# Editing an antibody Fv against the molybdopterin synthase sulfur carrier subunit

The target was the molybdopterin synthase sulfur carrier subunit from Gammaproteobacteria: MIKVVFFARVREQLGMDELALQAEFADVSSLRTHLAKRNDNWARVFADHNLLVAVNHEMASSATALTSGDEVAFFPPVTGG

The starting Fv, with VH and VL each numbered sequentially: VH: QVQLVQSGAEVKKPGASVKVSCKGSGYTFKKYPIHWVRQAPGQRLEWIGEILTFAGVPYYNQKFKGRVTLTVDISASTAYMELSSLRSEDTAVYYCARGIDSPFHPRDLAVWGQGTLVTVSS VL: DVVMTQSPLSLPVTPGEPASISCRSSQSALYENGEQRLNWYLQKPGQSPQLLIYGASNRFSGVPDRFSGSGSGTDFTLKISRVEAEDVGVYYCMQITPALLTFGQGTKVEIK

Computed backbone of the complex, before any changes:
Amino acid sequence: MIKVVFFARVREQLGMDELALQAEFADVSSLRTHLAKRNDNWARVFADHNLLVAVNHEMASSATALTSGDEVAFFPPVTGG
Amino acid sequence: QVQLVQSGAEVKKPGASVKVSCKGSGYTFKKYPIHWVRQAPGQRLEWIGEILTFAGVPYYNQKFKGRVTLTVDISASTAYMELSSLRSEDTAVYYCARGIDSPFHPRDLAVWGQGTLVTVSS
Amino acid sequence: DVVMTQSPLSLPVTPGEPASISCRSSQSALYENGEQRLNWYLQKPGQSPQLLIYGASNRFSGVPDRFSGSGSGTDFTLKISRVEAEDVGVYYCMQITPALLTFGQGTKVEIK
């Protein structure tokens, strides 16, 4: 199971805070592709390559490998922090 | 025991700044965003913003953007809220808070600090 | 902006009697996943808020079963089946929207 959480305007655009997925994914890129297929709105959100990602509370990239039990966060870039 | 412990009461003059700290214990600090909420005397609670602790990335209620800065020190398990250019209207109790023990619902605020009274008077 | 309105604002009660607090929002609390994103808090005198109900109807851990939440969309109710002296304080509803958290004005429950 992969746990996906969304913050800030990503949460606003998708209309949800989190999503649990039973599927397996090799990396963040494959997870993004899966999420983008959900509907046209999700495709637009995940087409934005400025979107930041973290895996298990560490900053990550599209190439970052995933394993069952991982938590993946998607959030927009902001100033500060 | 999951706790949030805040710094002590502050008395400030108009125009000054205040920085309130919030130390988390009994849990993995970077797993949960920290939220800030204030309550002026006789008023409702107002959400100020949240900070993603693992990334140090703040998000603000638009009402407070520009005067409030949220930061974290992960190594100290401590979040900070700084409010600048203080006015008498900023007199309030400031709370930090964290979501329930489910990472799926990070905004169901269940663990609250004890509150920090900030008094702004001339 | 979301506007949250509670009724009544003051609720004097006799111990052992029921109490009911209403919360109305200008914006539906229903998320696309079917959840009602509305919470209830109690702030006892001199204390921090404490979570009572989340998701409109789920009692938080340790909350007595005399507290119950109901409602959907824009109209929500907190009920206390038998008020106890320790239940005095200010009750707040809070709506979670994608952008922000919004609290109601509060309902002060006190023993008459």

All structures and changes in binding were computed predictions, and none was measured in an experiment.

Mutant 1. VH P106->H, in CDR-H3, raised predicted affinity greatly and became the baseline. The proline had made no consistent contact, and the histidine only grazed target F7 and E71. Such light contacts hardly explained the gain, so removing proline's backbone constraint may also have helped the loop settle.

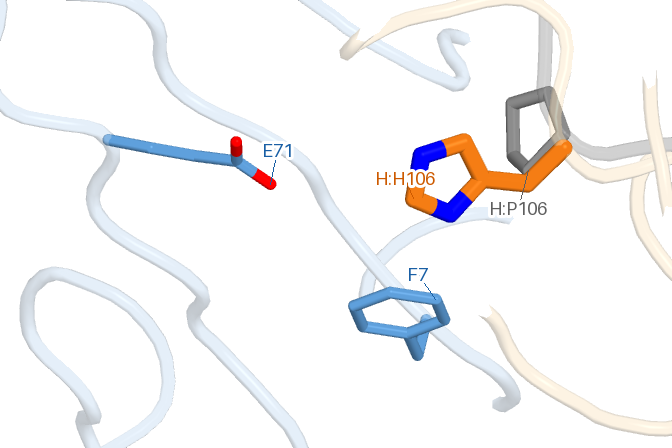
VH P106->H, with the old side chain in gray, the new one in orange, and target F7 and E71 in blue. Each close-up shows one of several predicted models, with close polar atoms joined by dashes; the text counts only contacts that most of the models share.

Mutant 2. VH L52->F, in CDR-H2, ranked far lower than the baseline and was dropped. The ring kept leucine's contacts with target F7 and F75 and added A73. However, VH F54 left target F75 for E58 and M59, and VL P98 and A99 lost target E12. Extra contact at one position could evidently coincide with a poorer interface overall.

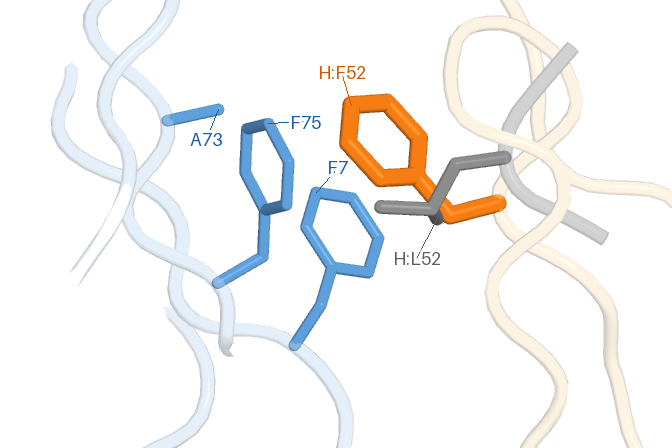
VH L52->F beside target F7, A73 and F75.

Mutant 3. With VH F104->H in CDR-H3 and VL P98->R in CDR-L3, the modelled interaction weakened, and neither edit was kept. VH F104 had lain across target K3, V5, E18 and A20, whereas the more polar histidine held only E18. VL R98 hydrogen-bonded to the backbone of target G15, but VH R107 lost its salt bridge to target D17. Either edit could have been responsible.

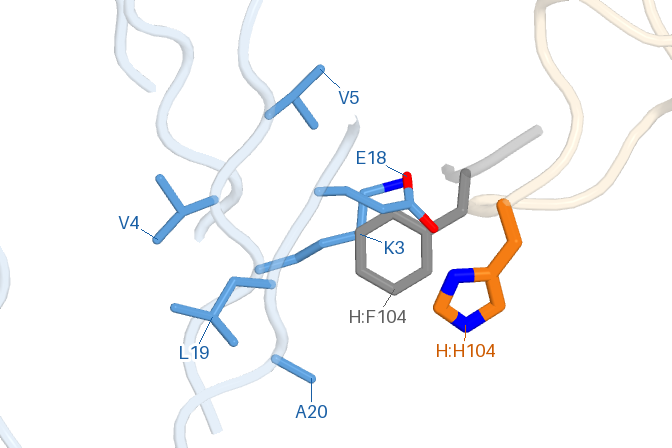
VH F104->H among target K3, V5, E18 and A20.

Mutant 4. VH P33->L in CDR-H1, together with VH L52->Y, was predicted to be beneficial, and both entered the baseline. Their partners stayed the same: target F7 for both, plus F75 for the tyrosine. VH K30 gained a hydrogen bond to the backbone of target H57. Leucine may have covered the target F7 ring better than proline, though neither edit was isolated. VH F54 shifted as in mutant 2, so that shift alone could not explain the earlier loss.

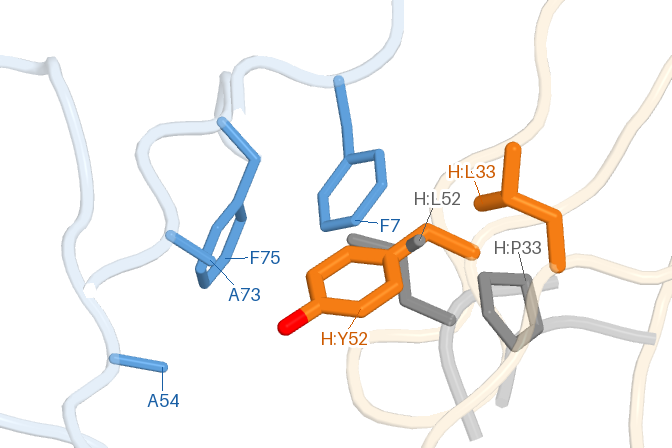
VH L52->Y and VH P33->L with target F7, A54, A73 and F75.

Mutant 5. VH Y59->N in CDR-H2 and VH R107->K in CDR-H3 made binding far less likely, by the model, and were discarded. The tyrosine had rested against target A8, R9 and E12, hydrogen-bonding to E12. The shorter asparagine instead met target F7, R11 and the A8 backbone. Lysine preserved the salt bridge to target D17 but not arginine's contact with R11. Conserving that charge was not enough to protect this pair.

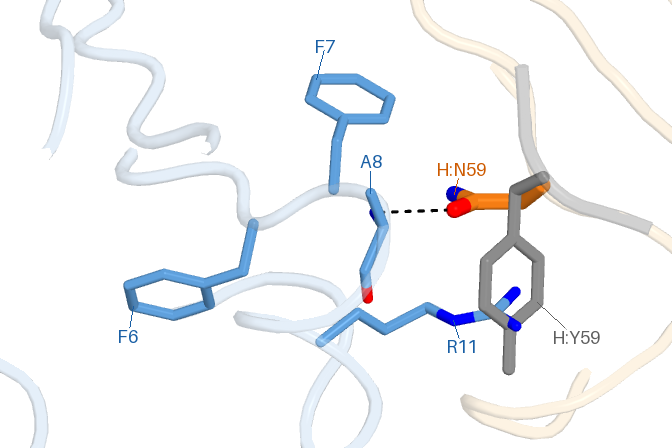
VH Y59->N near target F7, A8 and R11, with the old binder laid onto the new pose.

Mutant 6. The reversion VH Y52->L, combined with VH F104->Y, was predicted to be neutral, so the baseline stood. Leucine still touched target F7 and F75, while VH Y104 kept target K3 and E18 but lost V5 and A20. VH F54 and V57 picked up target F75. The edits may each have been tolerated, or their effects may have cancelled.

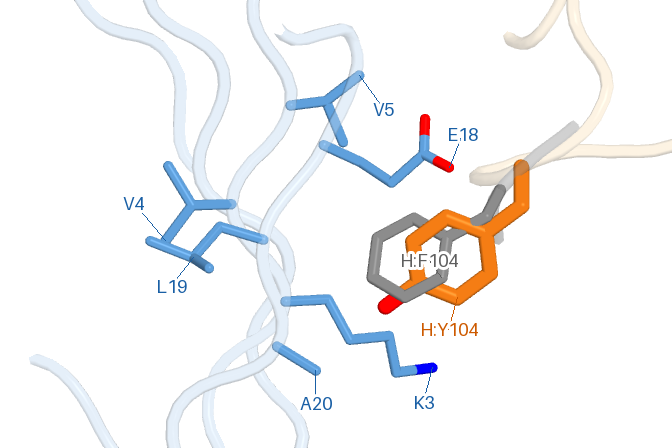
VH F104->Y among target K3, V5, E18 and A20.

Mutant 7. Pairing VH G56->F in CDR-H2 with VH F104->Y decreased predicted affinity, and the baseline was retained. Like the glycine, VH F56 merely brushed target V78, so its bulk added little. VH Y104 exchanged the broad packing of phenylalanine for a backbone hydrogen bond to target K3, and VH P103 lost K3. A loosened CDR-H3 was a plausible cause, although either edit could have triggered it.

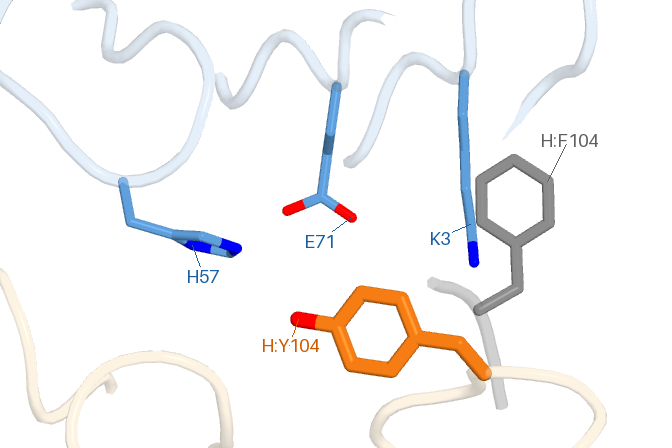
VH F104->Y near target K3, H57 and E71, with the old binder laid onto the new pose.

Mutant 8. VH Y52->D with VH G56->V ranked far lower and was set aside. The model could not place this mutant reliably, leaving its contacts unknown. Putting a carboxylate where tyrosine had covered the hydrophobic target F7 and F75 was probably costly, and valine may also have strained a loop shaped around glycine.

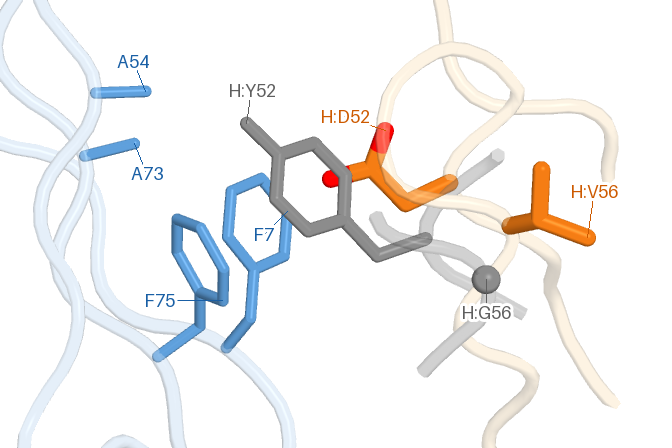
VH Y52->D and VH G56->V with target F7, A54, A73 and F75.

Mutant 9. With VH F54->L in CDR-H2 and VL P98->N, predicted affinity increased, and the pair joined the baseline. Leucine gave up target A54 but stayed against H57, E58 and M59. Asparagine retained the backbone hydrogen bond to target R11, packed against that residue, and added a hydrogen bond to the G15 backbone, which proline could not donate. VL Y31 also gained contacts with target M16 and D17. This richer polar network may have helped, but the two edits were not separated.

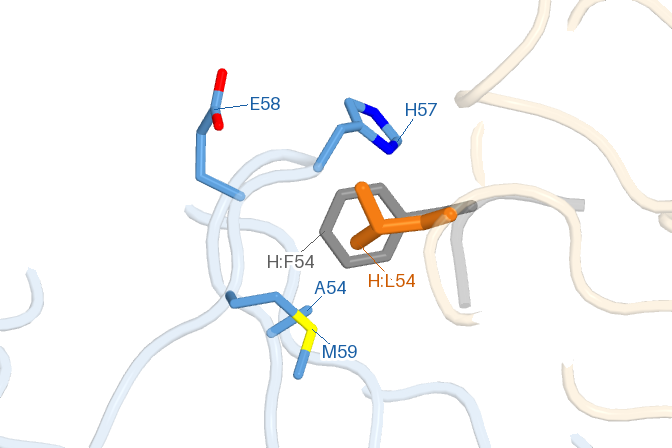
VH F54->L beside target A54, H57, E58 and M59.

Mutant 10. VH F104->W plus VH R107->L was predicted to be strongly deleterious and went no further. Tryptophan traded target V5 for L19. Leucine still lay against target R11 and D17 but, being uncharged, could not form the D17 salt bridge. The VH H105 backbone hydrogen bond and VL R37 salt bridge to target E18 also disappeared. Hydrophobic contact apparently could not replace these polar links.

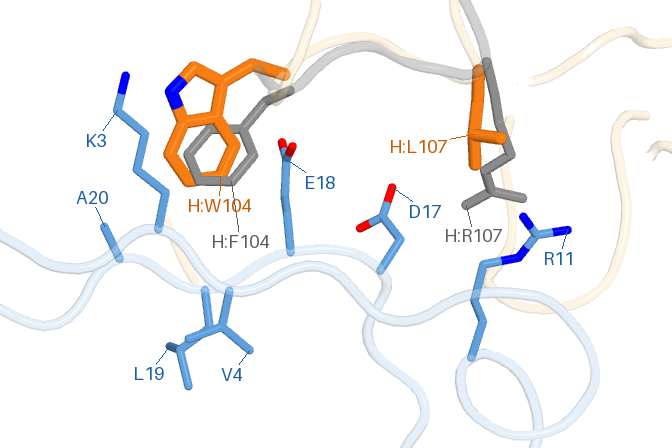
VH F104->W and VH R107->L with target K3, R11, D17, E18, L19 and A20.

Mutant 11. After VH Y59->D and VH R107->T, the modelled interaction was much weaker, leaving the baseline unchanged. Aspartate formed a salt bridge with target R11 but put a negative charge near E12, the tyrosine's former hydrogen-bond partner. Threonine made no lasting contact, forfeiting the bridge to target D17. Repulsion and lost contacts probably outweighed the new ion pair.

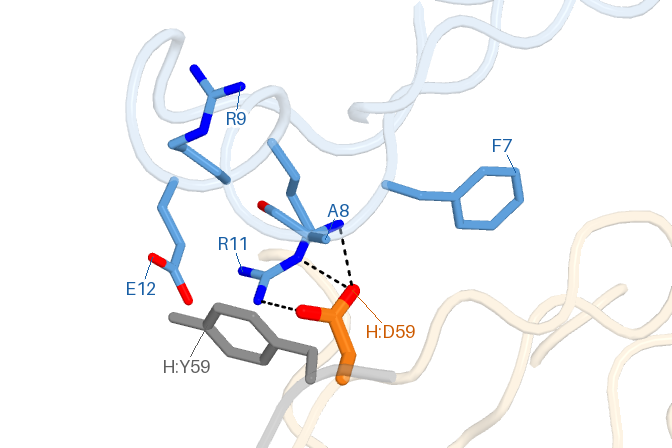
VH Y59->D near target A8, R9, R11 and E12.

Mutant 12. VH L33->T and VH Y52->K cut predicted affinity sharply and were not adopted. No dependable pose emerged from which to read contacts. Both replaced side chains had leaned on target F7, so, as in mutant 8, polar or charged residues seemed ill suited to this aromatic patch.

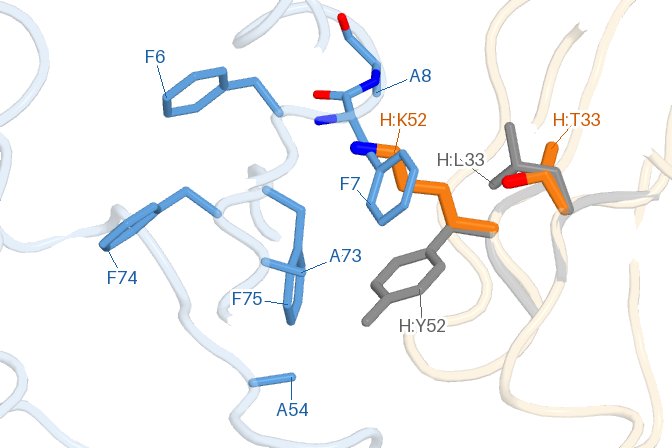
VH Y52->K and VH L33->T near target F7, A73 and F75, with the mutant laid onto the earlier design's pose.

Mutant 13. VH R107->Y alone ranked lower, so arginine stayed. Tyrosine touched target R11 and D17 and replaced the like-charge pairing with R11 by a hydrogen bond. Yet the salt bridge to target D17 was gone, as was the VH H105 backbone bond to target E18. This single edit suggested that arginine's interactions were worth more than relief from its apparent repulsion.

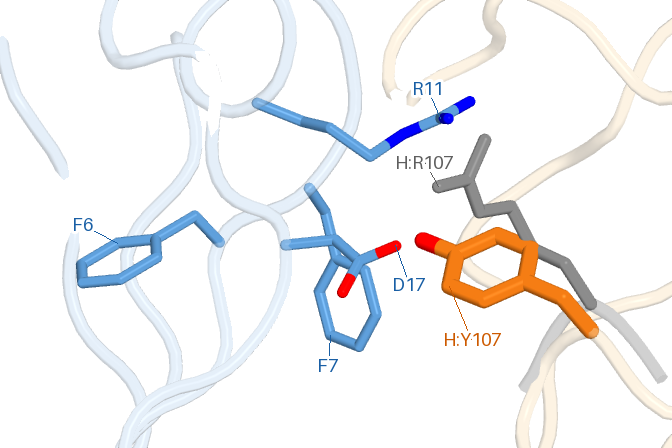
VH R107->Y beside target F7, R11 and D17.

Mutant 14. VH R107->D with VL N98->D was far less likely to bind, by the model, and was rejected. VH D107 faced target D17 with a like charge in place of a salt bridge. VL D98 still touched target G15 but lost the hydrogen bonds to R11 and G15. Added negative charge probably suited this partly acidic surface poorly, and an aspartate side chain could not donate to a backbone carbonyl.

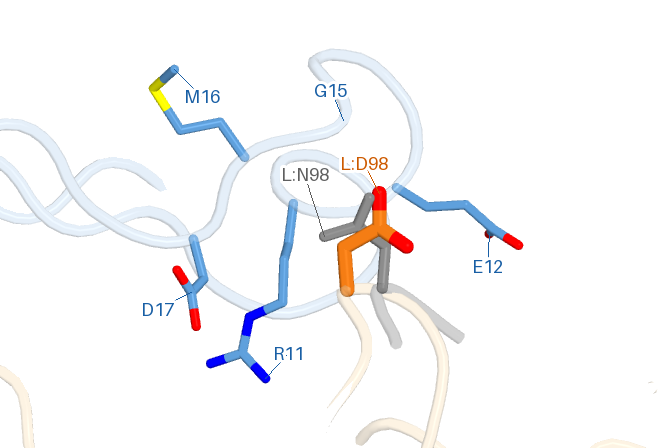
VL N98->D near target R11, E12, G15 and D17.

Mutant 15. VH L54->Y weakened the modelled interaction greatly, and leucine was kept. Tyrosine reached target A54 and hydrogen-bonded to the M59 backbone. Elsewhere, VH V57 lost target P76, VH Y59 lost its bond to target E12, and VH F104 lost target V5. Since phenylalanine had been accommodated here, the added hydroxyl may have shifted the pose.

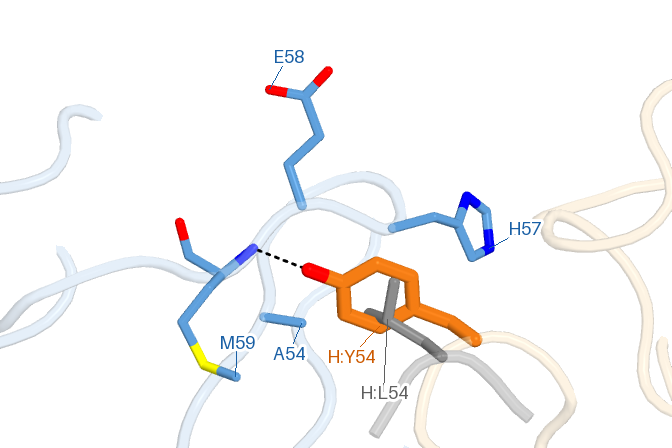
VH L54->Y beside target A54, H57, E58 and M59.

The best design was mutant 9, which ranked far higher than the start and had a confidently predicted interface. It carried VH P33->L, L52->Y, F54->L and P106->H, plus VL P98->N.

Its sequence: VH: QVQLVQSGAEVKKPGASVKVSCKGSGYTFKKYLIHWVRQAPGQRLEWIGEIYTLAGVPYYNQKFKGRVTLTVDISASTAYMELSSLRSEDTAVYYCARGIDSPFHHRDLAVWGQGTLVTVSS VL: DVVMTQSPLSLPVTPGEPASISCRSSQSALYENGEQRLNWYLQKPGQSPQLLIYGASNRFSGVPDRFSGSGSGTDFTLKISRVEAEDVGVYYCMQITNALLTFGQGTKVEIK

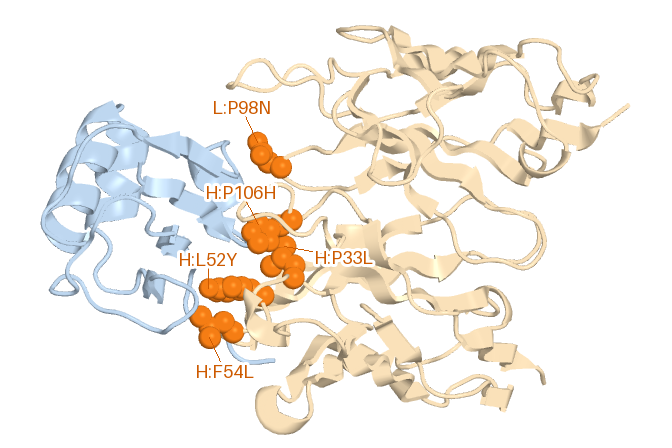
The final complex, with the target in pale blue, the binder in pale orange, and side chains that differ from the start as orange spheres.

Against this target, the predictions favored hydrophobic cover for target F7 and F75, supplied by VH L33 and by tyrosine or leucine at VH 52. They favored histidine over proline at VH 106, the only gain traced to a single edit, and leucine over tyrosine at VH 54, beside target H57 to M59. The best design also kept VH F104 across target K3, V5, E18 and A20, and VH Y59 along target A8, R9 and E12. On the polar side, the preferred arrangement had VH R107 and VL R37 paired with target D17, VH E50 with target R11, and VH K30 with target E58. A neutral amide at VL 98 bonded to the target G15 backbone.

The predictions disfavored phenylalanine at VH 52, tyrosine at VH 54 and every mutant that replaced VH R107. On the evidence of paired edits only, they also argued against charges at VH 52, short polar residues at VH 59, bulk at VH 56 and an acid at VL 98. New contacts often failed to raise predicted affinity when established ones were lost elsewhere.